Binder substitutions against arsenate reductase

The target is arsenate reductase from Pseudomonadota.

Target sequence: MNILVLCTGNSARSILLESILNTESVGRVRAFSAGSQPAGQVHPQSLKLLEEKGHDITHARSKSWDEFAADDAPLMDIVITVCGSAAEETCPVWPGAPVRSHWGIEDPARAPESEWETAFNEAYDKLERRALALLDMNFETMEQGELKATLDRIGQMD

Starting minibinder sequence: SLRDLTLEQLEARLYEAQKAGGADLADLRARLRERLREVREARARRRRAERDDHHHHHGHPPQ

In silico complex, binder last:
Amino acid sequence: MNILVLCTGNSARSILLESILNTESVGRVRAFSAGSQPAGQVHPQSLKLLEEKGHDITHARSKSWDEFAADDAPLMDIVITVCGSAAEETCPVWPGAPVRSHWGIEDPARAPESEWETAFNEAYDKLERRALALLDMNFETMEQGELKATLDRIGQMD
Amino acid sequence: SLRDLTLEQLEARLYEAQKAGGADLADLRARLRERLREVREARARRRRAERDDHHHHHGHPPQ
């Protein structure tokens, strides 16, 4: 199943959730991430944390969501937004009409640099709990209405 | 025991436990995930040490 994770910069929150889904799904999910205004680089604390947690960081990249609206882009089954002040309603029309949900969390990159380790770990832990809650279900067999309701409920977990 | 399993064997067991679901498998899933994290983190530390060692050999000729 293909999941696209969106954030404005595609440098912190969306990179963390993309990596968690790819690692913890053990082949059930192929996760991607993108941004509306990509930073162009993945945040250094994102890479540091993900490497410490044992994720493969070699393909982490900040990129435009336009790549996933293109004719040759893979079709997404689910689109998850993670920015706290989102204009998600201004997203492109995604090919394949994926199920959309909002899993907003506070941006850890807004913390002072001296607090990044704590802020990014807190963001990681929240996103991980949500990802694992989804992966503990046979969500692949849910019809779209049930899937939407399930994703929205998970998005409210702290 | 879970300590004796390879990474691939741990991943296969976690995949099956996640598909099975249910509260009676929750502890098994948690233990498998914890063991997988330990293995992945250890591999990441070893790869980082290998990069640092490779860099020193390349940049600093032996005495």
């Amino acid at each position: 199943m293909n999941i696209l994770v969106l954030c404005t910069g595609n440098s912190a929150r969306s990179i963390l959730l993309e990596s968690i889904l790819n690692t913890e799904s053990v082949g059930r999910v192929r996760a991607f991430s993108a941004g509306s205004q990509p930073a162009g680089q993945v945040h250094p604390q994102s890479l540091k944390l993900l490497e410490e947690k044992g994720h493969d960081i070699t393909h982490a990249r900040s990129k435009s969501w336009d790549e996933f609206a293109a004719d040759d882009a893979p079709l997404m089954d689910i689109v998850i937004t993670v920015c706290g002040s989102a204009a998600e309603e201004t997203c492109p029309v995604w090919p394949g009409a994926p199920v959309r949900s909002h899993w907003g969390i506070e941006d850890p990159a807004r913390a002072p640099e001296s607090e990044w380790e704590t802020a990014f770990n807190e963001a990681y832990d929240k996103l991980e709990r949500r990802a694992l809650a989804l992966l503990d279900m046979n969500f692949e067999t849910m019809e779209q209405g049930e899937l939407k309701a399930t994703l929205d409920r998970i998005g409210q977990m702290d | 025991s879970l300590r004796d399993l390879t990474l691939e064997q741990l991943e296969a067991r976690l995949y099956e436990a996640q598909k099975a679901g249910g509260a009676d498998l929750a502890d098994l899933r948690a233990r498998l995930r914890e063991r997988l994290r330990e293995v992945r983190e250890a591999r990441a530390r070893r790869r980082r040490a290998e990069r640092d060692d490779h860099h020193h050999h390349h940049g600093h000729p032996p005495q």

Every structure and binding outcome described here comes from computation, not from experiment.

The starting sequence serves as the reference, and the first design makes the substitution R33Y. When this is modeled, the complex with the target is strongly destabilized. In the reference, R33 on the binder's second helix forms salt bridges with target E24 and D136 and rests against target L132. Tyrosine could offer a surface to the leucine, but it has no positive charge for the carboxylates, which may be why the variant has no reliable bound structure.

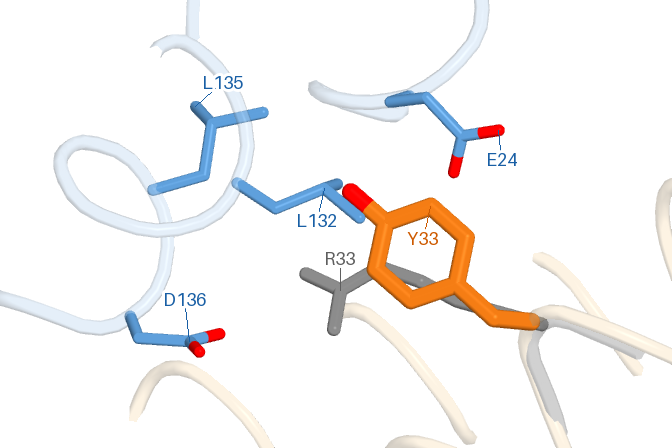
R33Y overlaid on the reference pose, with the old side chain in gray, the new one in orange and target E24, L132, L135 and D136 in blue. In every panel, a dashed line is a polar contact in that particular model; a bond that most other predictions lack is treated as absent in the text.

Per the model, R29E probably impairs recognition of the target severely. Binder R29 lies one helical turn before R33 and also pairs with target D136. The model cannot place the variant with confidence, but a likely cause is that glutamate turns this attraction into repulsion. The reference stays as it is.

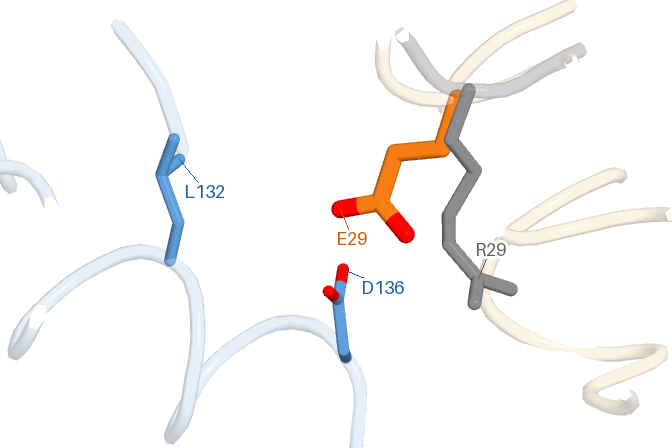
R29E overlaid on the reference pose, beside target L132 and D136.

There is reason to expect that E41D makes binding to the target much weaker. E41, on the binder's second helix, lies against target K53, whereas the aspartate variant finds no dependable placement. Aspartate keeps the charge and is shorter by a methylene group, which suggests that reach matters here, or that aspartate's poorer fit to a helix is costly.

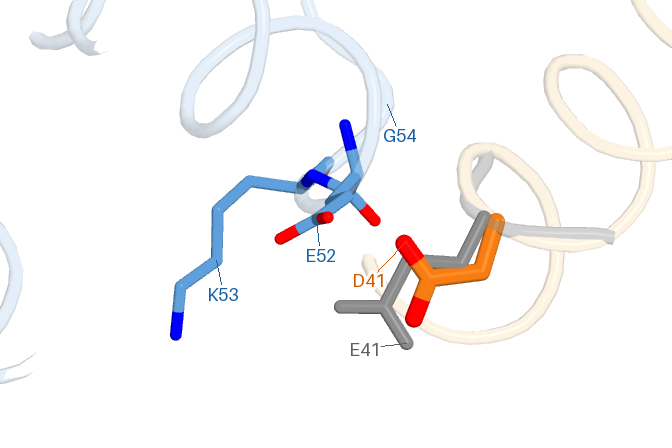
E41D on the reference pose, with target E52, K53 and G54.

Under E11H, the interface with the target is predicted to become far weaker. E11 sits on the binder's first helix and, along with binder L14 and Y15, touches V26 in a target loop. A rigid imidazole ring may fit there less well than a flexible glutamate. However, the variant's binding mode is uncertain, and the original contact does not readily explain so large a loss.

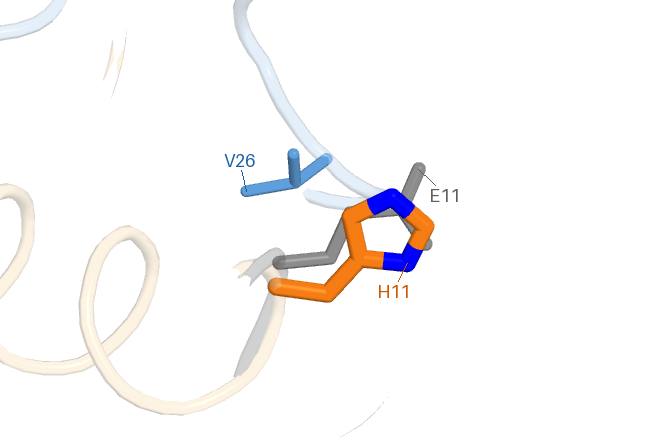
E11H on the reference pose, next to target V26.

When R33H/R40H is modeled, the complex is greatly destabilized. Both positions are on the binder's second helix, where R33 bridges target E24 and D136 and R40 lies across target T23 and G54. Histidine is shorter than arginine and mostly neutral, so it plausibly fills neither role. No trustworthy complex emerges, and this design does not separate the cost of one substitution from that of the other.

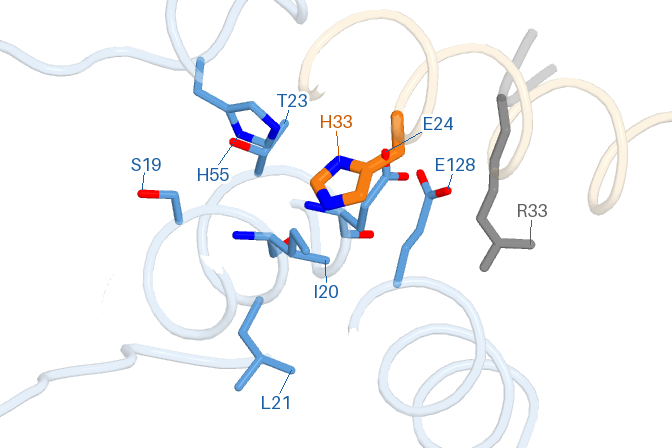
R33H on the reference pose, among target residues including T23, E24, H55 and E128.

According to the model, A44R probably does serious harm to recognition of the target. A44, further along the binder's second helix, only grazes target E51 and G54. An arginine might seem a good partner for that glutamate, yet the variant has no well-defined bound position. One reading is that there is too little room for a long side chain where the helix passes the target.

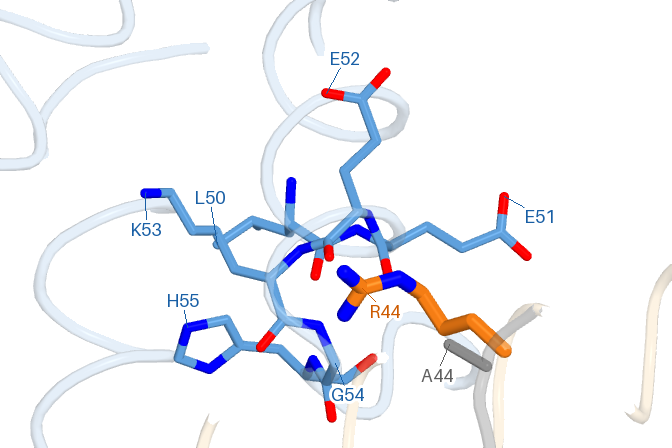
A44R on the reference pose, alongside target residues L50 through H55.

There is reason to expect much weaker binding from R37L. In the reference, R37 extends from the binder's second helix to form a salt bridge with target E128. Leucine suits a helix but has neither the length nor the charge for that pairing, which probably accounts for the model's failure to settle on a complex.

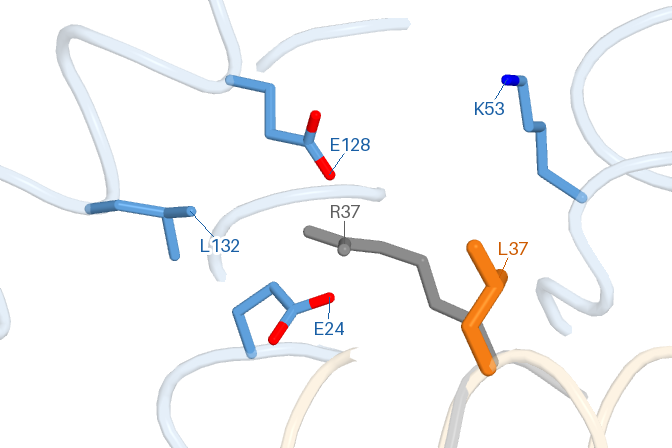
R37L on the reference pose, with target E24, K53, E128 and L132.

Under R40E, the predicted interface becomes far weaker. Binder R40 contacts target T23 and G54 without forming a salt bridge, and no contacts can be assigned reliably to its replacement. Glutamate may be too short to cover the same surface, and it brings negative charge toward a region that already holds target E51 and E52. The starting sequence is still the reference.

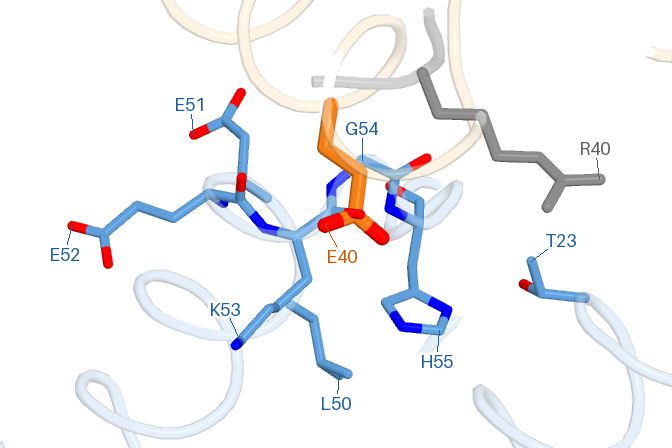
R40E on the reference pose, near target T23 and the stretch from L50 to H55.

When A44G is modeled, the complex is strongly stabilized. Glycine gives up alanine's marginal contact with target E51 and G54 and makes no consistent contact of its own. Nearby, binder R40 loses target G54 and binder E41 loses target K53. The gains come on the first helix, where binder Q18 now hydrogen-bonds to target R28 and touches target L135, and binder K19 settles against target R28. Removing the methyl group may let the binder shift in favor of that helix. This design becomes the reference.

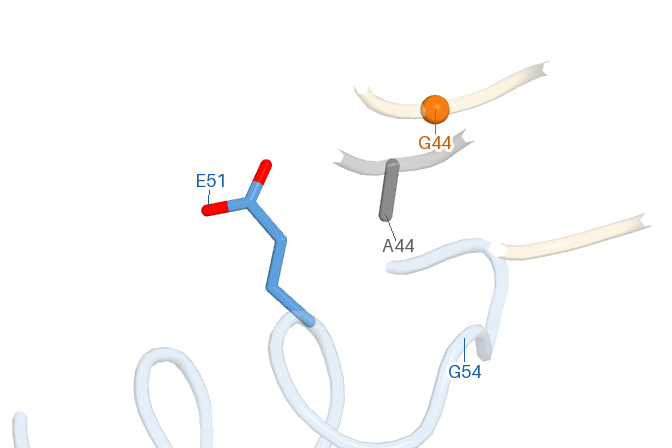
A44G, with target E51 and G54.

Per the model, E34A/G44A probably enhances recognition of the target. Alanine returns to position 44 and again brushes target E51 and G54, while binder R40 and E41 regain target G54 and K53, respectively. The first helix keeps its new contacts with target R28. Position 34, on the second helix, has no lasting contact with the target as either glutamate or alanine.

This design differs from the starting sequence only by E34A, so that substitution accounts for its large predicted advantage over the start. Direct contacts do not explain the effect. Alanine may steady the helix, or removing a negative charge may leave neighboring binder R33 and R37 freer to engage the target. The design is carried forward as the reference.

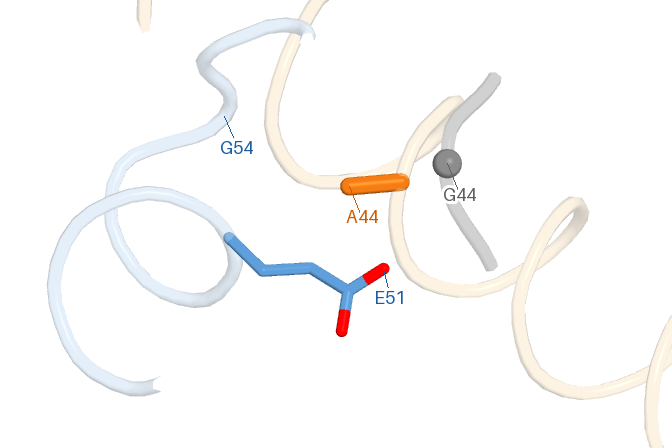
G44A, with target E51 and G54.

There is reason to expect that R48I makes binding to the target stronger. In the reference, R48 on the binder's second helix leans on target E51 without a salt bridge, and isoleucine keeps that same partner. The contacts therefore do not show the source of the gain. Possibly a compact hydrophobic side chain covers the aliphatic part of the glutamate with less loss of mobility than arginine does. R48I joins E34A in the reference.

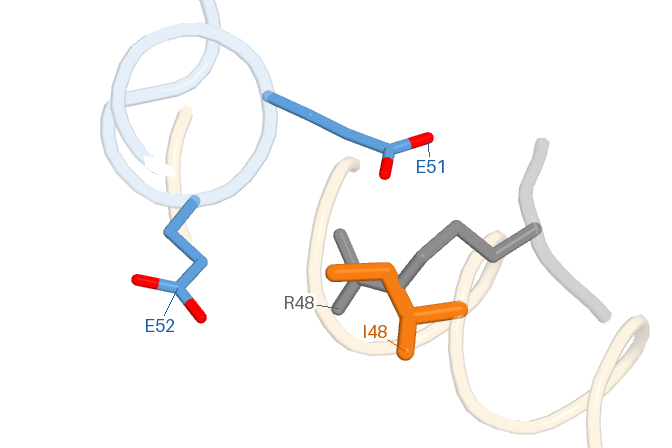
R48I, beside target E51 and E52.

Under R29F/R40S, the interface is expected to become much weaker. Binder R29 both lies against target D136 and pairs with its charge, and phenylalanine cannot supply that pairing. Serine is probably too small to span target T23 and G54 as binder R40 does. The variant yields no credible bound arrangement, and either substitution or both could be responsible, so neither is kept.

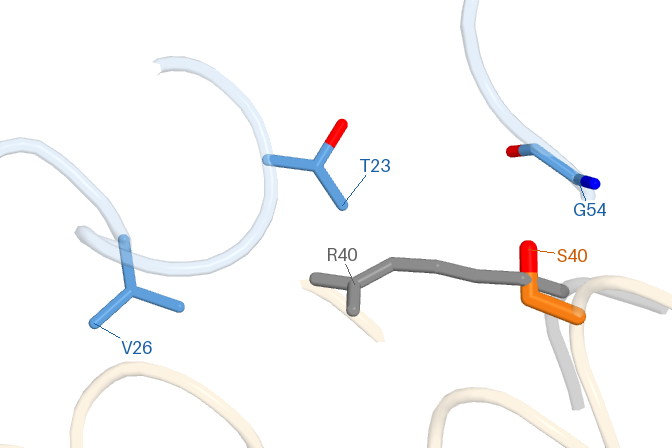
R40S on the reference pose, with target T23, V26 and G54.

When K19V is modeled, the stability of the complex is essentially unaffected. Lysine and valine at this position on the binder's first helix both rest against target R28. The contact therefore seems to need some aliphatic surface, with no particular requirement for lysine's charge or length. Without a clear gain, the reference keeps K19.

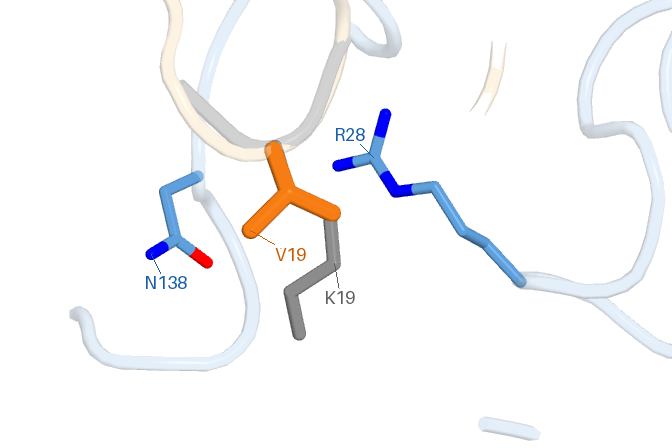
K19V, near target R28 and N138.

The model indicates that E11R probably impairs recognition of the target sharply. Binder E11 still contacts target V26 in the reference, while the arginine variant cannot be positioned with any certainty. Histidine and arginine both remove a negative charge and add bulk, so either property could matter at this site. Contact with a valine alone does not explain the preference for glutamate.

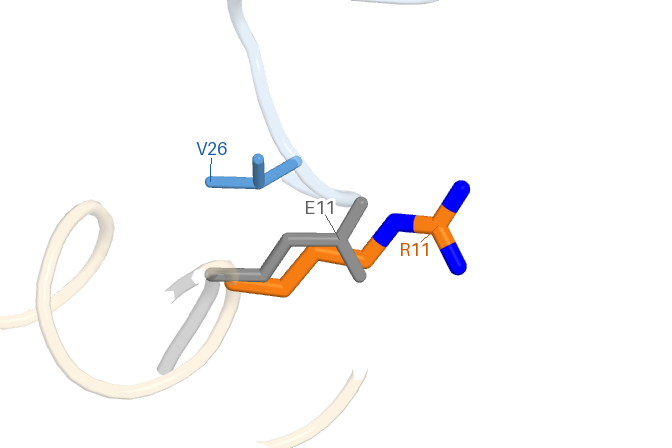
E11R on the reference pose, next to target V26.

There is reason to expect that Q18L/E41N makes binding far weaker. Binder Q18 hydrogen-bonds to target R28 and to the backbone of target E24, whereas leucine stays against target R28 but can form neither bond. At binder position 41, glutamate's packing against target K53 gives way to asparagine's glancing contact with target E52, K53 and G54.

The changes spread to other binder residues. R33 gains a hydrogen bond to the backbone of target E24 but loses its salt bridge with target D136. R29 no longer packs closely against that aspartate, and K19 parts from target R28. Lost hydrogen bonding at position 18 and shorter reach at position 41, as with E41D, are both plausible causes that this design cannot tell apart. The reference is unchanged.

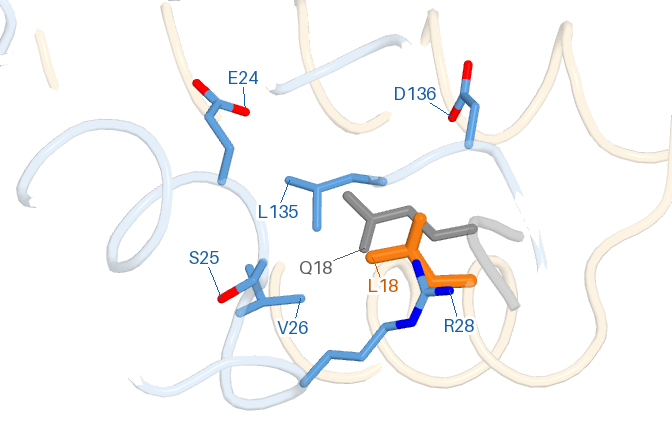
Q18L, among target E24, S25, V26, R28, L135 and D136.

Under Q18W, the interface with the target is predicted to become weaker. Tryptophan spreads over target S25, V26, R28 and L135, but glutamine's hydrogen bonds disappear, as does the packing of binder K19 against target R28 and of binder R29 against target D136. Broader coverage apparently does not repay those losses, in line with the leucine-containing design. Q18 is retained.

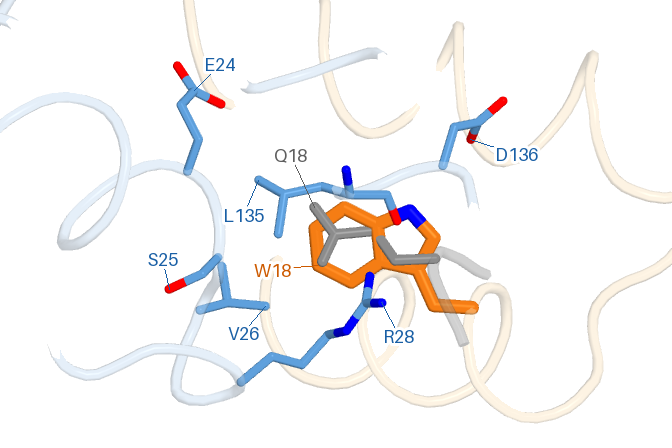
Q18W, among target E24, S25, V26, R28, L135 and D136.

When D53H is modeled, the complex is about as stable as before. Binder position 53 lies late in the second helix, and neither aspartate nor histidine makes sustained contact with the target there, which probably explains the tolerance. The substitution is not carried forward.

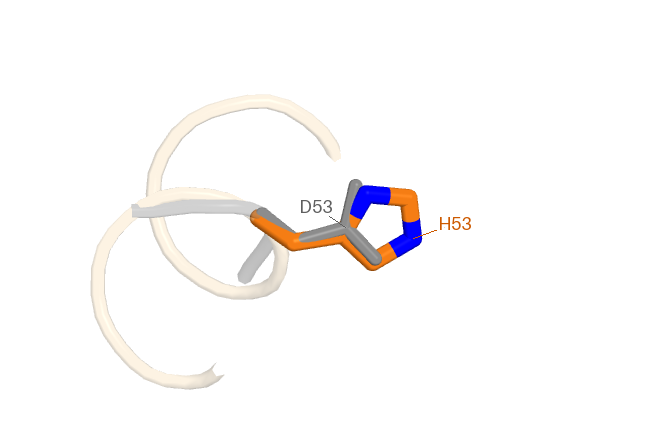
D53H, with no target residue close enough to be drawn.

The best design overall is the starting sequence with E34A/R48I. It is predicted to bind far better than the start, and its interface is modeled with confidence.

Final sequence: SLRDLTLEQLEARLYEAQKAGGADLADLRARLRARLREVREARARRRIAERDDHHHHHGHPPQ

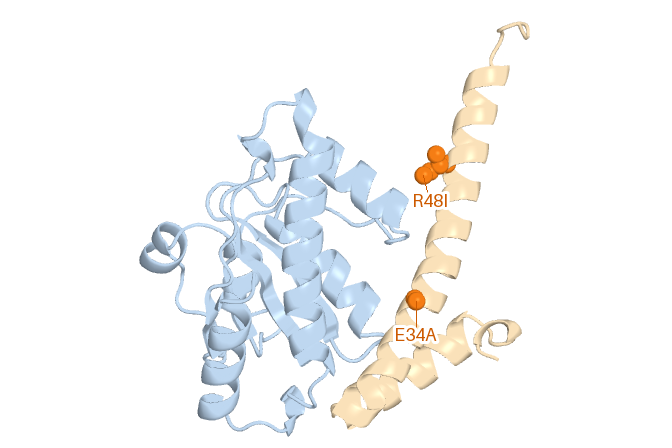
The whole final complex, with the target in pale blue, the binder in pale orange and the side chains changed by E34A/R48I as orange spheres.

Against this target, the predictions favor a binder whose second helix presents long, positively charged side chains to the acidic surface. Binder R29 pairs with target D136, R33 with target E24 and D136, and R37 with target E128, while R40 covers target T23 and G54. Every design that replaces any of these arginines fares far worse in the model. Binder R51 also pairs with target E51, although no substitution tests it. On the same helix, the predictions prefer glutamate's full length at position 41 against target K53, a small residue at 44, isoleucine over arginine at 48 against target E51, and alanine over glutamate at the noncontacting position 34.

On the first helix, the favored arrangement gathers binder E11, L14 and Y15 around target V26, though only E11 is tested. Binder Q18 supplies hydrogen bonds to target R28 and the target E24 backbone, and either lysine or valine serves at position 19. The changes to avoid, by these predictions, are neutralizing or reversing the arginines at 29, 33, 37 and 40, shortening E41, putting a bulky residue at 44, replacing E11 with histidine or arginine, and trading the hydrogen bonds of Q18 for hydrophobic bulk.